The starting design is a 126-residue nanobody that sits with its CDR2 and CDR3 loops against a largely helical surface of a DUF2511 domain-containing protein from Pseudomonadota. All structures and outcomes here are computed, and none has been measured.

Target sequence: MKNWFIVLAVACAASPAVAQDFPGAMIADFYMENFSTPKGWTLSYKGNERGTQVFVMDRDLDAFPQPGFLQPIEQLRRVMCGDEALKAMIAAGTIVRVDARDKQDGKTSVTKGPQLTRC

Starting nanobody: QVQLQESGGGLVQAGGSLRLSCAASGRSLSDYTVGWYRQAPGKEREFVATITRRGSTGYADSVKGRFTISRDNAKNTVYLQMNSLKPEDTAVYYCAAIGGKTLLSDYLSGKGVDYWGQGTQVTVSS

Predicted starting complex, target first:
């Protein structure tokens, strides 16, 4: 059934975030291409989960034993808050989360990260 | 060392379509993030669309849903398919290539571009 409030949702209160295109895949590629990242880390964009833009940081800790104290969200915060265009997206209300997907001892585990709501 | 040549511009009626091509010589465009920018008379050059080395795309809000950027590495060419054209799309369109590192905000403003094409005129009549 079509929700005829979609036309009214062009008005503000009922317009879901679905109408906004978030360029997450481009941001992930830009990060990987233009910033130094720890070896074995790969950023990808997973999608919009209930209004939160979710990235995944794959970390190959078997091949690249790295200091585990570096937090994926803090690395992404540095990139996004250090760039005026990305900072403006966060200031306009974009919510970002980075989940870690760690490969260690041949096993993969996923840890959900905290939300980034402000710089 | 990279030469970019745009083609496919012209005069079109509103609601029509054009496909711009950006052909490169010298080096493979697969090593570059490529973008389209446009400049209308009396206005600053503005970002239109980009395609990254890995194939992710991005668009200015004014063209989302109407324009599509794509890459054909075998032909060393990037395309901009422009549908549902409006008089406001009238501009000279430039192809640009970035091989070096840059801030996203600099790239979107046209700073940090390594190579520019010569431009192709698009005129949309009502």
């Amino acid at each position: 059934m079509k929700n005829w409030f979609i036309v009214l949702a062009v008005a503000c209160a009922a317009s879901p975030a679905v109408a906004q295109d978030f360029p997450g895949a481009m941001i992930a590629d830009f990060y990987m291409e233009n910033f130094s990242t720890p070896k074995g880390w790969t950023l990808s964009y997973k999608g919009n989960e209930r209004g939160t833009q979710v990235f995944v940081m794959d970390r190959d800790l078997d091949a690249f034993p790295q200091p585990g104290f570096l937090q994926p969200i803090e690395q992404l915060r540095r990139v996004m808050c250090g760039d005026e265009a990305l900072k403006a997206m966060i200031a306009a209300g974009t919510i970002v989360r980075v989940d870690a997907r760690d490969k260690q001892d041949g096993k993969t585990s996923v840890t959900k990260g905290p939300q980034l709501t402000r710089c | 060392q990279v030469q970019l040549q745009e083609s496919g511009g012209g005069l079109v009626q509103a609601g029509g379509s054009l496909r711009l091509s950006c052909a490169a010589s010298g080096r493979s465009l697969s090593d570059y993030t490529v973008g389209w920018y446009r400049q209308a008379p009396g206005k600053e050059r503005e970002f239109v669309a980009t395609i990254t080395r890995r194939g992710s795309t991005g668009y200015a809000d004014s063209v989302k849903g109407r324009f599509t950027i794509s890459r054909d590495n075998a032909k060393n060419t990037v395309y901009l398919q422009m549908n549902s054209l409006k008089p406001e799309d009238t501009a000279v369109y430039y192809c640009a290539a970035i091989g070096g590192k840059t801030l996203l905000s600099d790239y979107l403003s046209g700073k940090g571009v390594d190579y520019w094409g010569q431009g192709t005129q698009v005129t949309v009549s009502s």

Numbering runs sequentially along each chain, not by an antibody scheme. In CDR2, T52 and S56 hydrogen-bond to target D29, while R53 and R54 form salt bridges with target E33 and D29, respectively. In CDR3, L104 lies against target M26, F30 and L86, and the backbone of L104 and S105 hydrogen-bonds to target D83. Each mutant is compared with the parent sequence, the best design up to that point.

## Mutant 1

What follows from changing K to R at position 101, T to L at position 102 and L to N at position 103 in CDR3?

Prediction: The mutant ranks worse. In the parent, K101 and the backbone of T102 meet target N34, and L103 touches target D83. The mutant cannot be placed reliably, so its contacts offer no explanation.

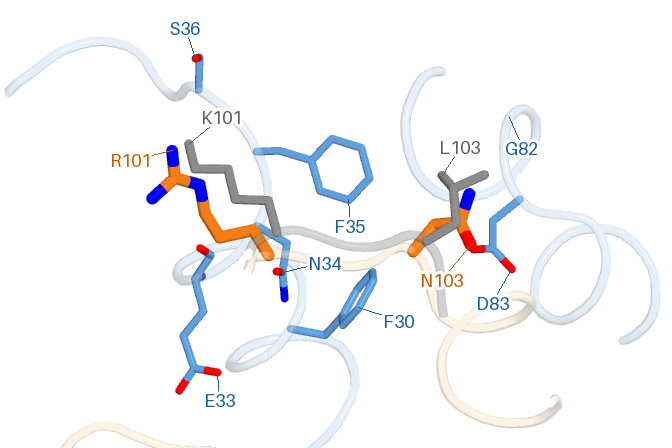
K to R at position 101 and L to N at position 103, overlaid on the parent pose near target N34 and D83, with old side chains gray, new ones orange and target residues blue. Here and below, any dashes link polar atoms that lie close in one sampled model; the text follows the consensus of the predictions, so the two can differ.

## Mutant 2

How does the nanobody fare with S to Y at position 56 in CDR2 and L to F at position 104 in CDR3?

Prediction: Computed binding goes down. The parent's S56 hydrogen-bonds to target D29 and the A25 backbone, and its L104 rests on a hydrophobic patch. Aromatic rings may crowd either site, but there is no dependable pose to confirm this.

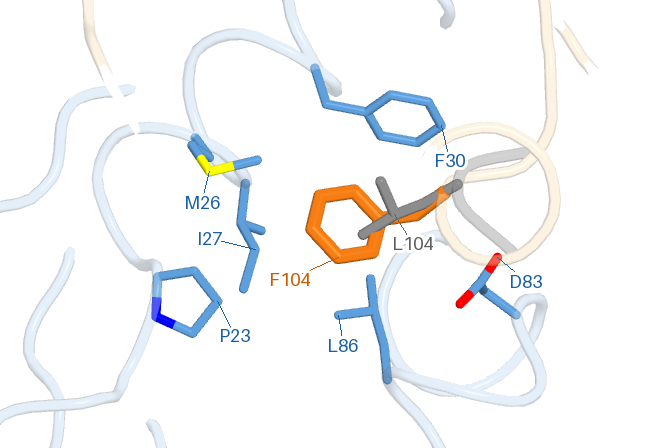
L to F at position 104, near target M26, F30 and L86.

## Mutant 3

What is the effect of R to N at position 53, R to K at position 54 and S to H at position 105?

Prediction: The mutant is far less likely to bind, by the model. The two CDR2 arginines pair with target E33 and D29, and S105 in CDR3 lies along target D83 to A85. Asparagine removes a charge and lysine offers fewer hydrogen-bonding geometries. Either could matter, although the new pose is too uncertain to tell.

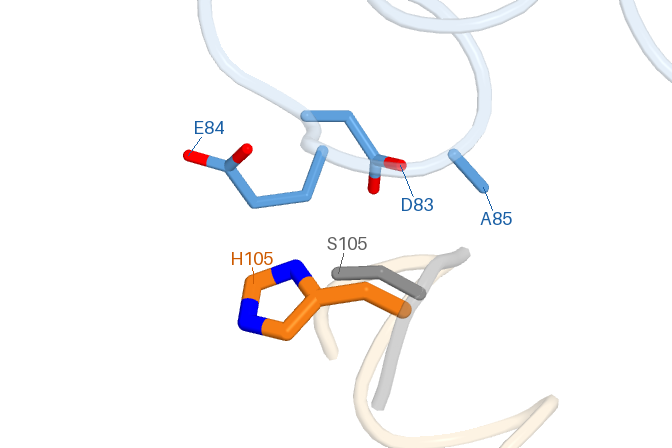
S to H at position 105, overlaid on the parent pose beside target D83, E84 and A85.

## Mutant 4

What happens with G to F at position 58, L to F at position 103 and Y to L at position 107?

Prediction: This combination ranks better and becomes the parent sequence. In CDR2, G58 only grazes target M26, whereas F58 covers target P23 and M26. In CDR3, F103 adds target F35 to its D83 contact, and L107 reaches target M26 where tyrosine has no steady partner.

The pose shifts, separating binder T33 from target E33 and binder L104 from target F30. Burying more hydrophobic surface plausibly outweighs these losses, though no one mutation can take the credit.

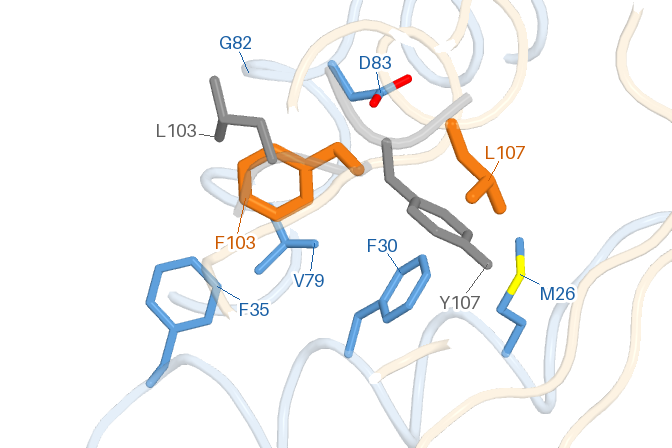
L to F at position 103 and Y to L at position 107, with target M26, F35 and D83.

## Mutant 5

Where does a mutant with S to L at position 56 and D to I at position 106 rank?

Prediction: It ranks worse. Binder L56 still touches target A25 and D29 but loses serine's hydrogen bonds, and the neighboring T52, R53 and R54 each lose some packing. Position 106 in CDR3 has no steady contact either way, which makes position 56 the likelier cause.

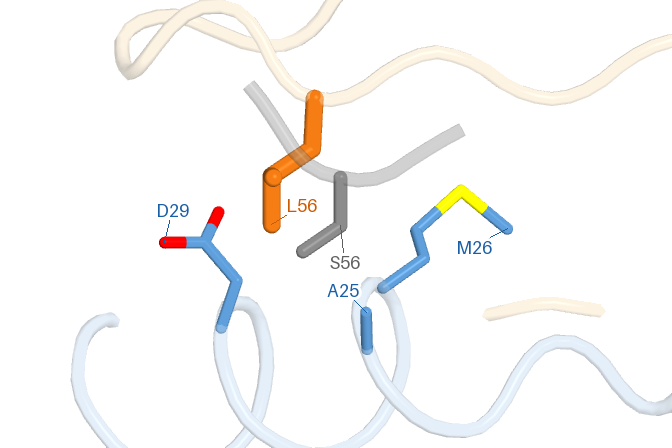
S to L at position 56, beside target A25, M26 and D29.

## Mutant 6

What comes of T to L at position 102 together with F to L at position 103?

Prediction: Computed binding goes up, and both mutations are carried forward. Position 102 only brushes the target before and after. The restored L103 trades target F35 for F30 while keeping D83, and binder K101 also reaches target F30. Better coverage of that ring may help. Still, CDR2 loses some packing and binder D61 nears the like-charged target D21, so the contacts explain the gain only partly.

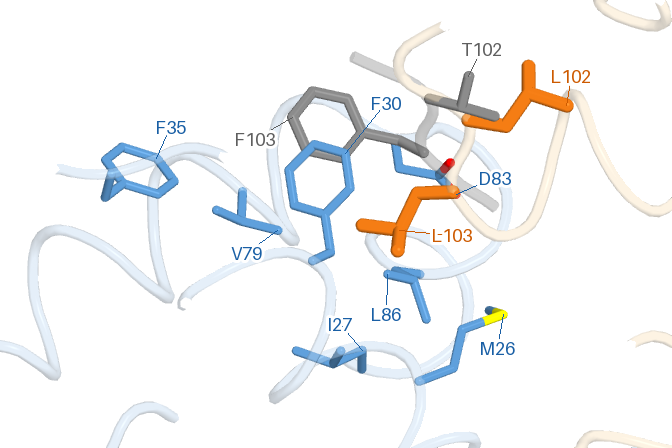
T to L at position 102 and F to L at position 103, near target F30, F35 and D83.

## Mutant 7

How do T to R at position 52 and S to Y at position 105 affect the design?

Prediction: The pair is computed to be favorable and joins the parent sequence. T52 touches target M26 and hydrogen-bonds to D29. The longer R52 lies across target M26, D29 and F30 and forms a salt bridge with E33, a plausible fit for a surface both hydrophobic and acidic. Binder R53 gives up its own bridge to target E33 and bonds to that residue's backbone instead.

Y105 loses serine's side-chain bond to target D83, keeps the backbone bond, and rests against target E84 and A85.

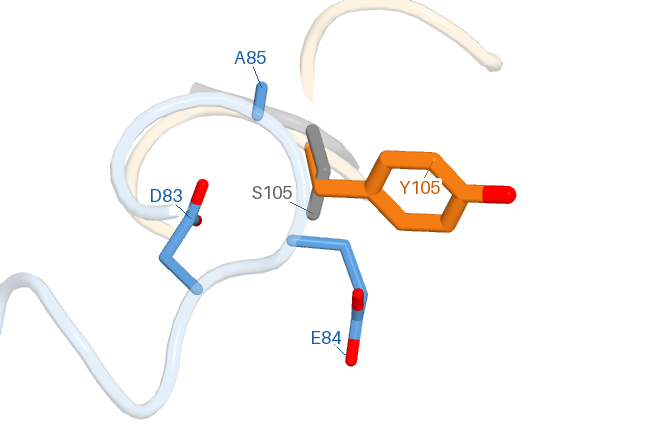
S to Y at position 105, alongside target D83, E84 and A85.

## Mutant 8

What do S to G at position 56 and Y to F at position 59, both in CDR2, do?

Prediction: They are computed to be unfavorable. Of serine's contacts, G56 keeps only the backbone hydrogen bond to target D29, and binder R54 loses its salt bridge to the same aspartate. Neither residue at position 59 makes steady contact, suggesting that the serine helps organize the loop.

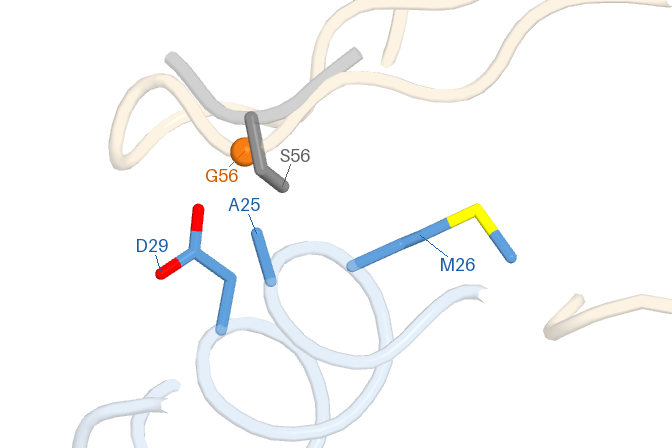
S to G at position 56, next to target A25, M26 and D29.

## Mutant 9

What results from S to L at position 56 with F to A at position 58?

Prediction: Computed binding goes down sharply, and no reliable pose emerges. Leucine lacks the hydroxyl that S56 offers target A25 and D29, and alanine is probably too short to replace the F58 ring against target P23 and M26.

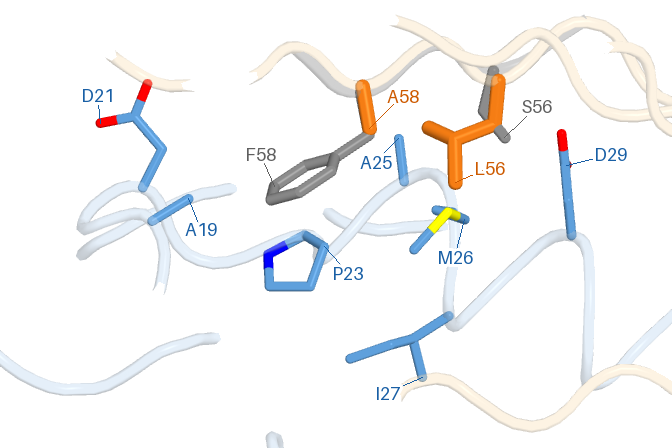
S to L at position 56 and F to A at position 58, overlaid on the parent pose near target P23, A25, M26 and D29.

## Mutant 10

How does the design respond to L to V at position 103, L to S at position 104 and Y to I at position 105?

Prediction: It ranks far worse. The parent's two CDR3 leucines together cover target M26, I27, F30, A85 and L86, with its Y105 against target E84 and A85. A shorter valine and a polar serine would probably bury less of this patch, though the mutant's placement is unresolved.

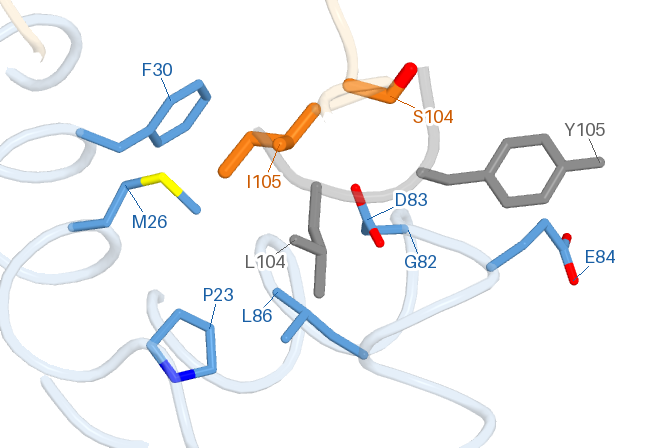
L to S at position 104 and Y to I at position 105, overlaid on the parent pose by target M26, D83, E84 and L86.

## Mutant 11

What about S to Y at position 56, L to F at position 103 and Y to S at position 105?

Prediction: By the model, binding becomes far less likely. Y56 touches target D29 without any of serine's hydrogen bonds. F103 adds target V79 and D83 to leucine's contacts, while S105 gives up target A85 and regains a side-chain bond to D83. The added contacts do not compensate, perhaps because CDR2 is disturbed.

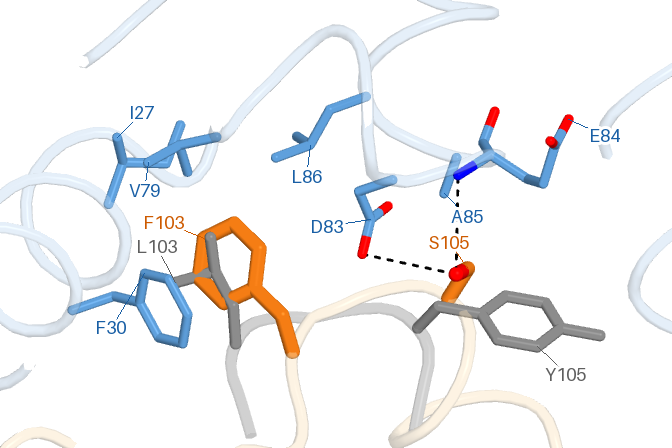
L to F at position 103 and Y to S at position 105, with target F30, V79, D83 and E84.

## Mutant 12

How do R to L at position 52 and S to Y at position 56 compare with the parent sequence?

Prediction: They are computed to be strongly unfavorable. Leucine cannot reproduce the R52 salt bridge to target E33, and tyrosine may be too large for serine's place beside target A25 and D29. Without a trustworthy pose, both explanations are inferences.

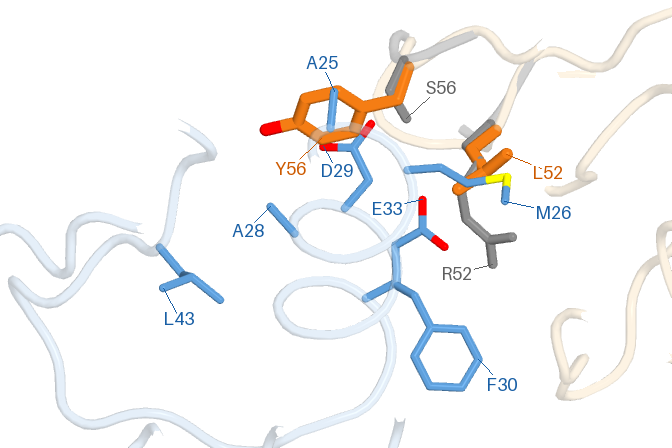
R to L at position 52 and S to Y at position 56, overlaid on the parent pose near target A25, D29 and E33.

## Mutant 13

What is expected from R to M at position 52 and S to K at position 56?

Prediction: This mutant ranks far worse and has no well-defined pose. Methionine keeps much of arginine's length but has no charge for target E33. Lysine could in principle pair with target D29, but a charge at position 56 apparently cannot make up for the two original side chains.

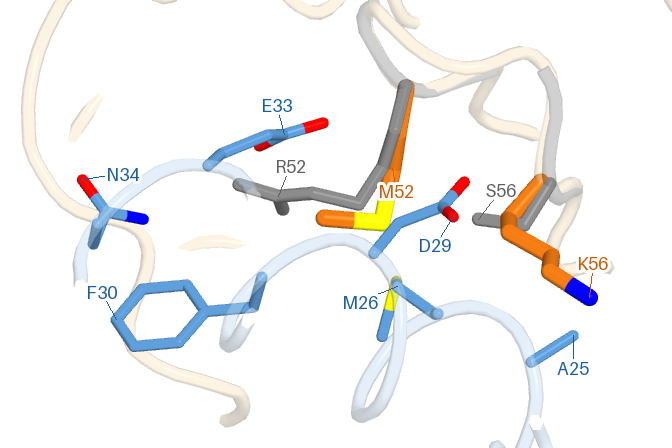
R to M at position 52 and S to K at position 56, overlaid on the parent pose beside target D29, F30 and E33.

## Mutant 14

What happens with L to I at position 102 and Y to F at position 105?

Prediction: Computed binding is about the same, and the parent sequence stays. Like leucine, I102 only skims target F30. F105 keeps the backbone bond to target D83 and the packing against E84 and A85, so the tyrosine hydroxyl appears dispensable.

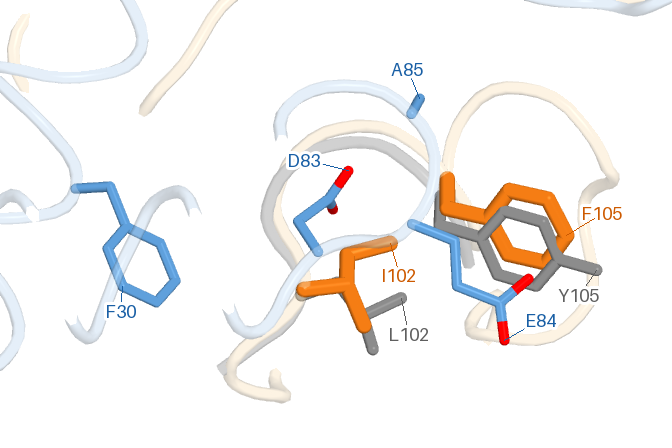
L to I at position 102 and Y to F at position 105, with target F30, D83, E84 and A85.

## Mutant 15

How does R to N at position 52 fare alongside Y to F at position 105?

Prediction: The pair ranks far worse. N52 hydrogen-bonds to target D29 but loses arginine's packing and its salt bridge to target E33, and binder R53 and R54 lose contacts too. F105 keeps tyrosine's contacts and is tolerated in mutant 14, which points to position 52 as the likely cause.

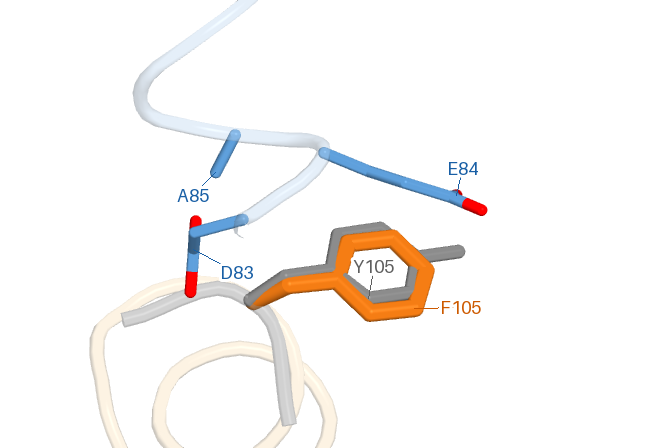
Y to F at position 105, beside target D83, E84 and A85.

## What the target wants

The best design is mutant 7, which ranks far better than the start and has a confidently predicted interface. It carries T to R at position 52, G to F at position 58, T to L at position 102, S to Y at position 105 and Y to L at position 107.

Final nanobody: QVQLQESGGGLVQAGGSLRLSCAASGRSLSDYTVGWYRQAPGKEREFVATIRRRGSTFYADSVKGRFTISRDNAKNTVYLQMNSLKPEDTAVYYCAAIGGKLLLYDLLSGKGVDYWGQGTQVTVSS

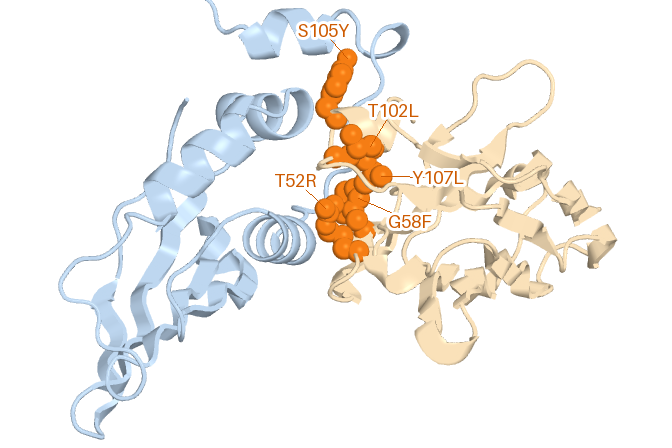
The final complex, with the target pale blue, the binder pale orange and side chains that differ from the start as orange spheres.

The predictions favor a binder that pairs with the target's acidic residues and covers the hydrophobic surface beside them. In CDR2, that means arginines at positions 52, 53 and 54 facing target D29 and E33, with a small, hydrogen-bonding serine at position 56. Binder F58, L103, L104 and L107 supply the hydrophobic cover around target M26. The backbone at positions 104 and 105 bonds to target D83, and either tyrosine or phenylalanine appears to suit position 105.

The predictions disfavor uncharged residues at position 52, bulky residues or glycine at position 56, and small residues at positions 58 and 104. Because every mutant combines mutations, these preferences for individual positions remain inferences.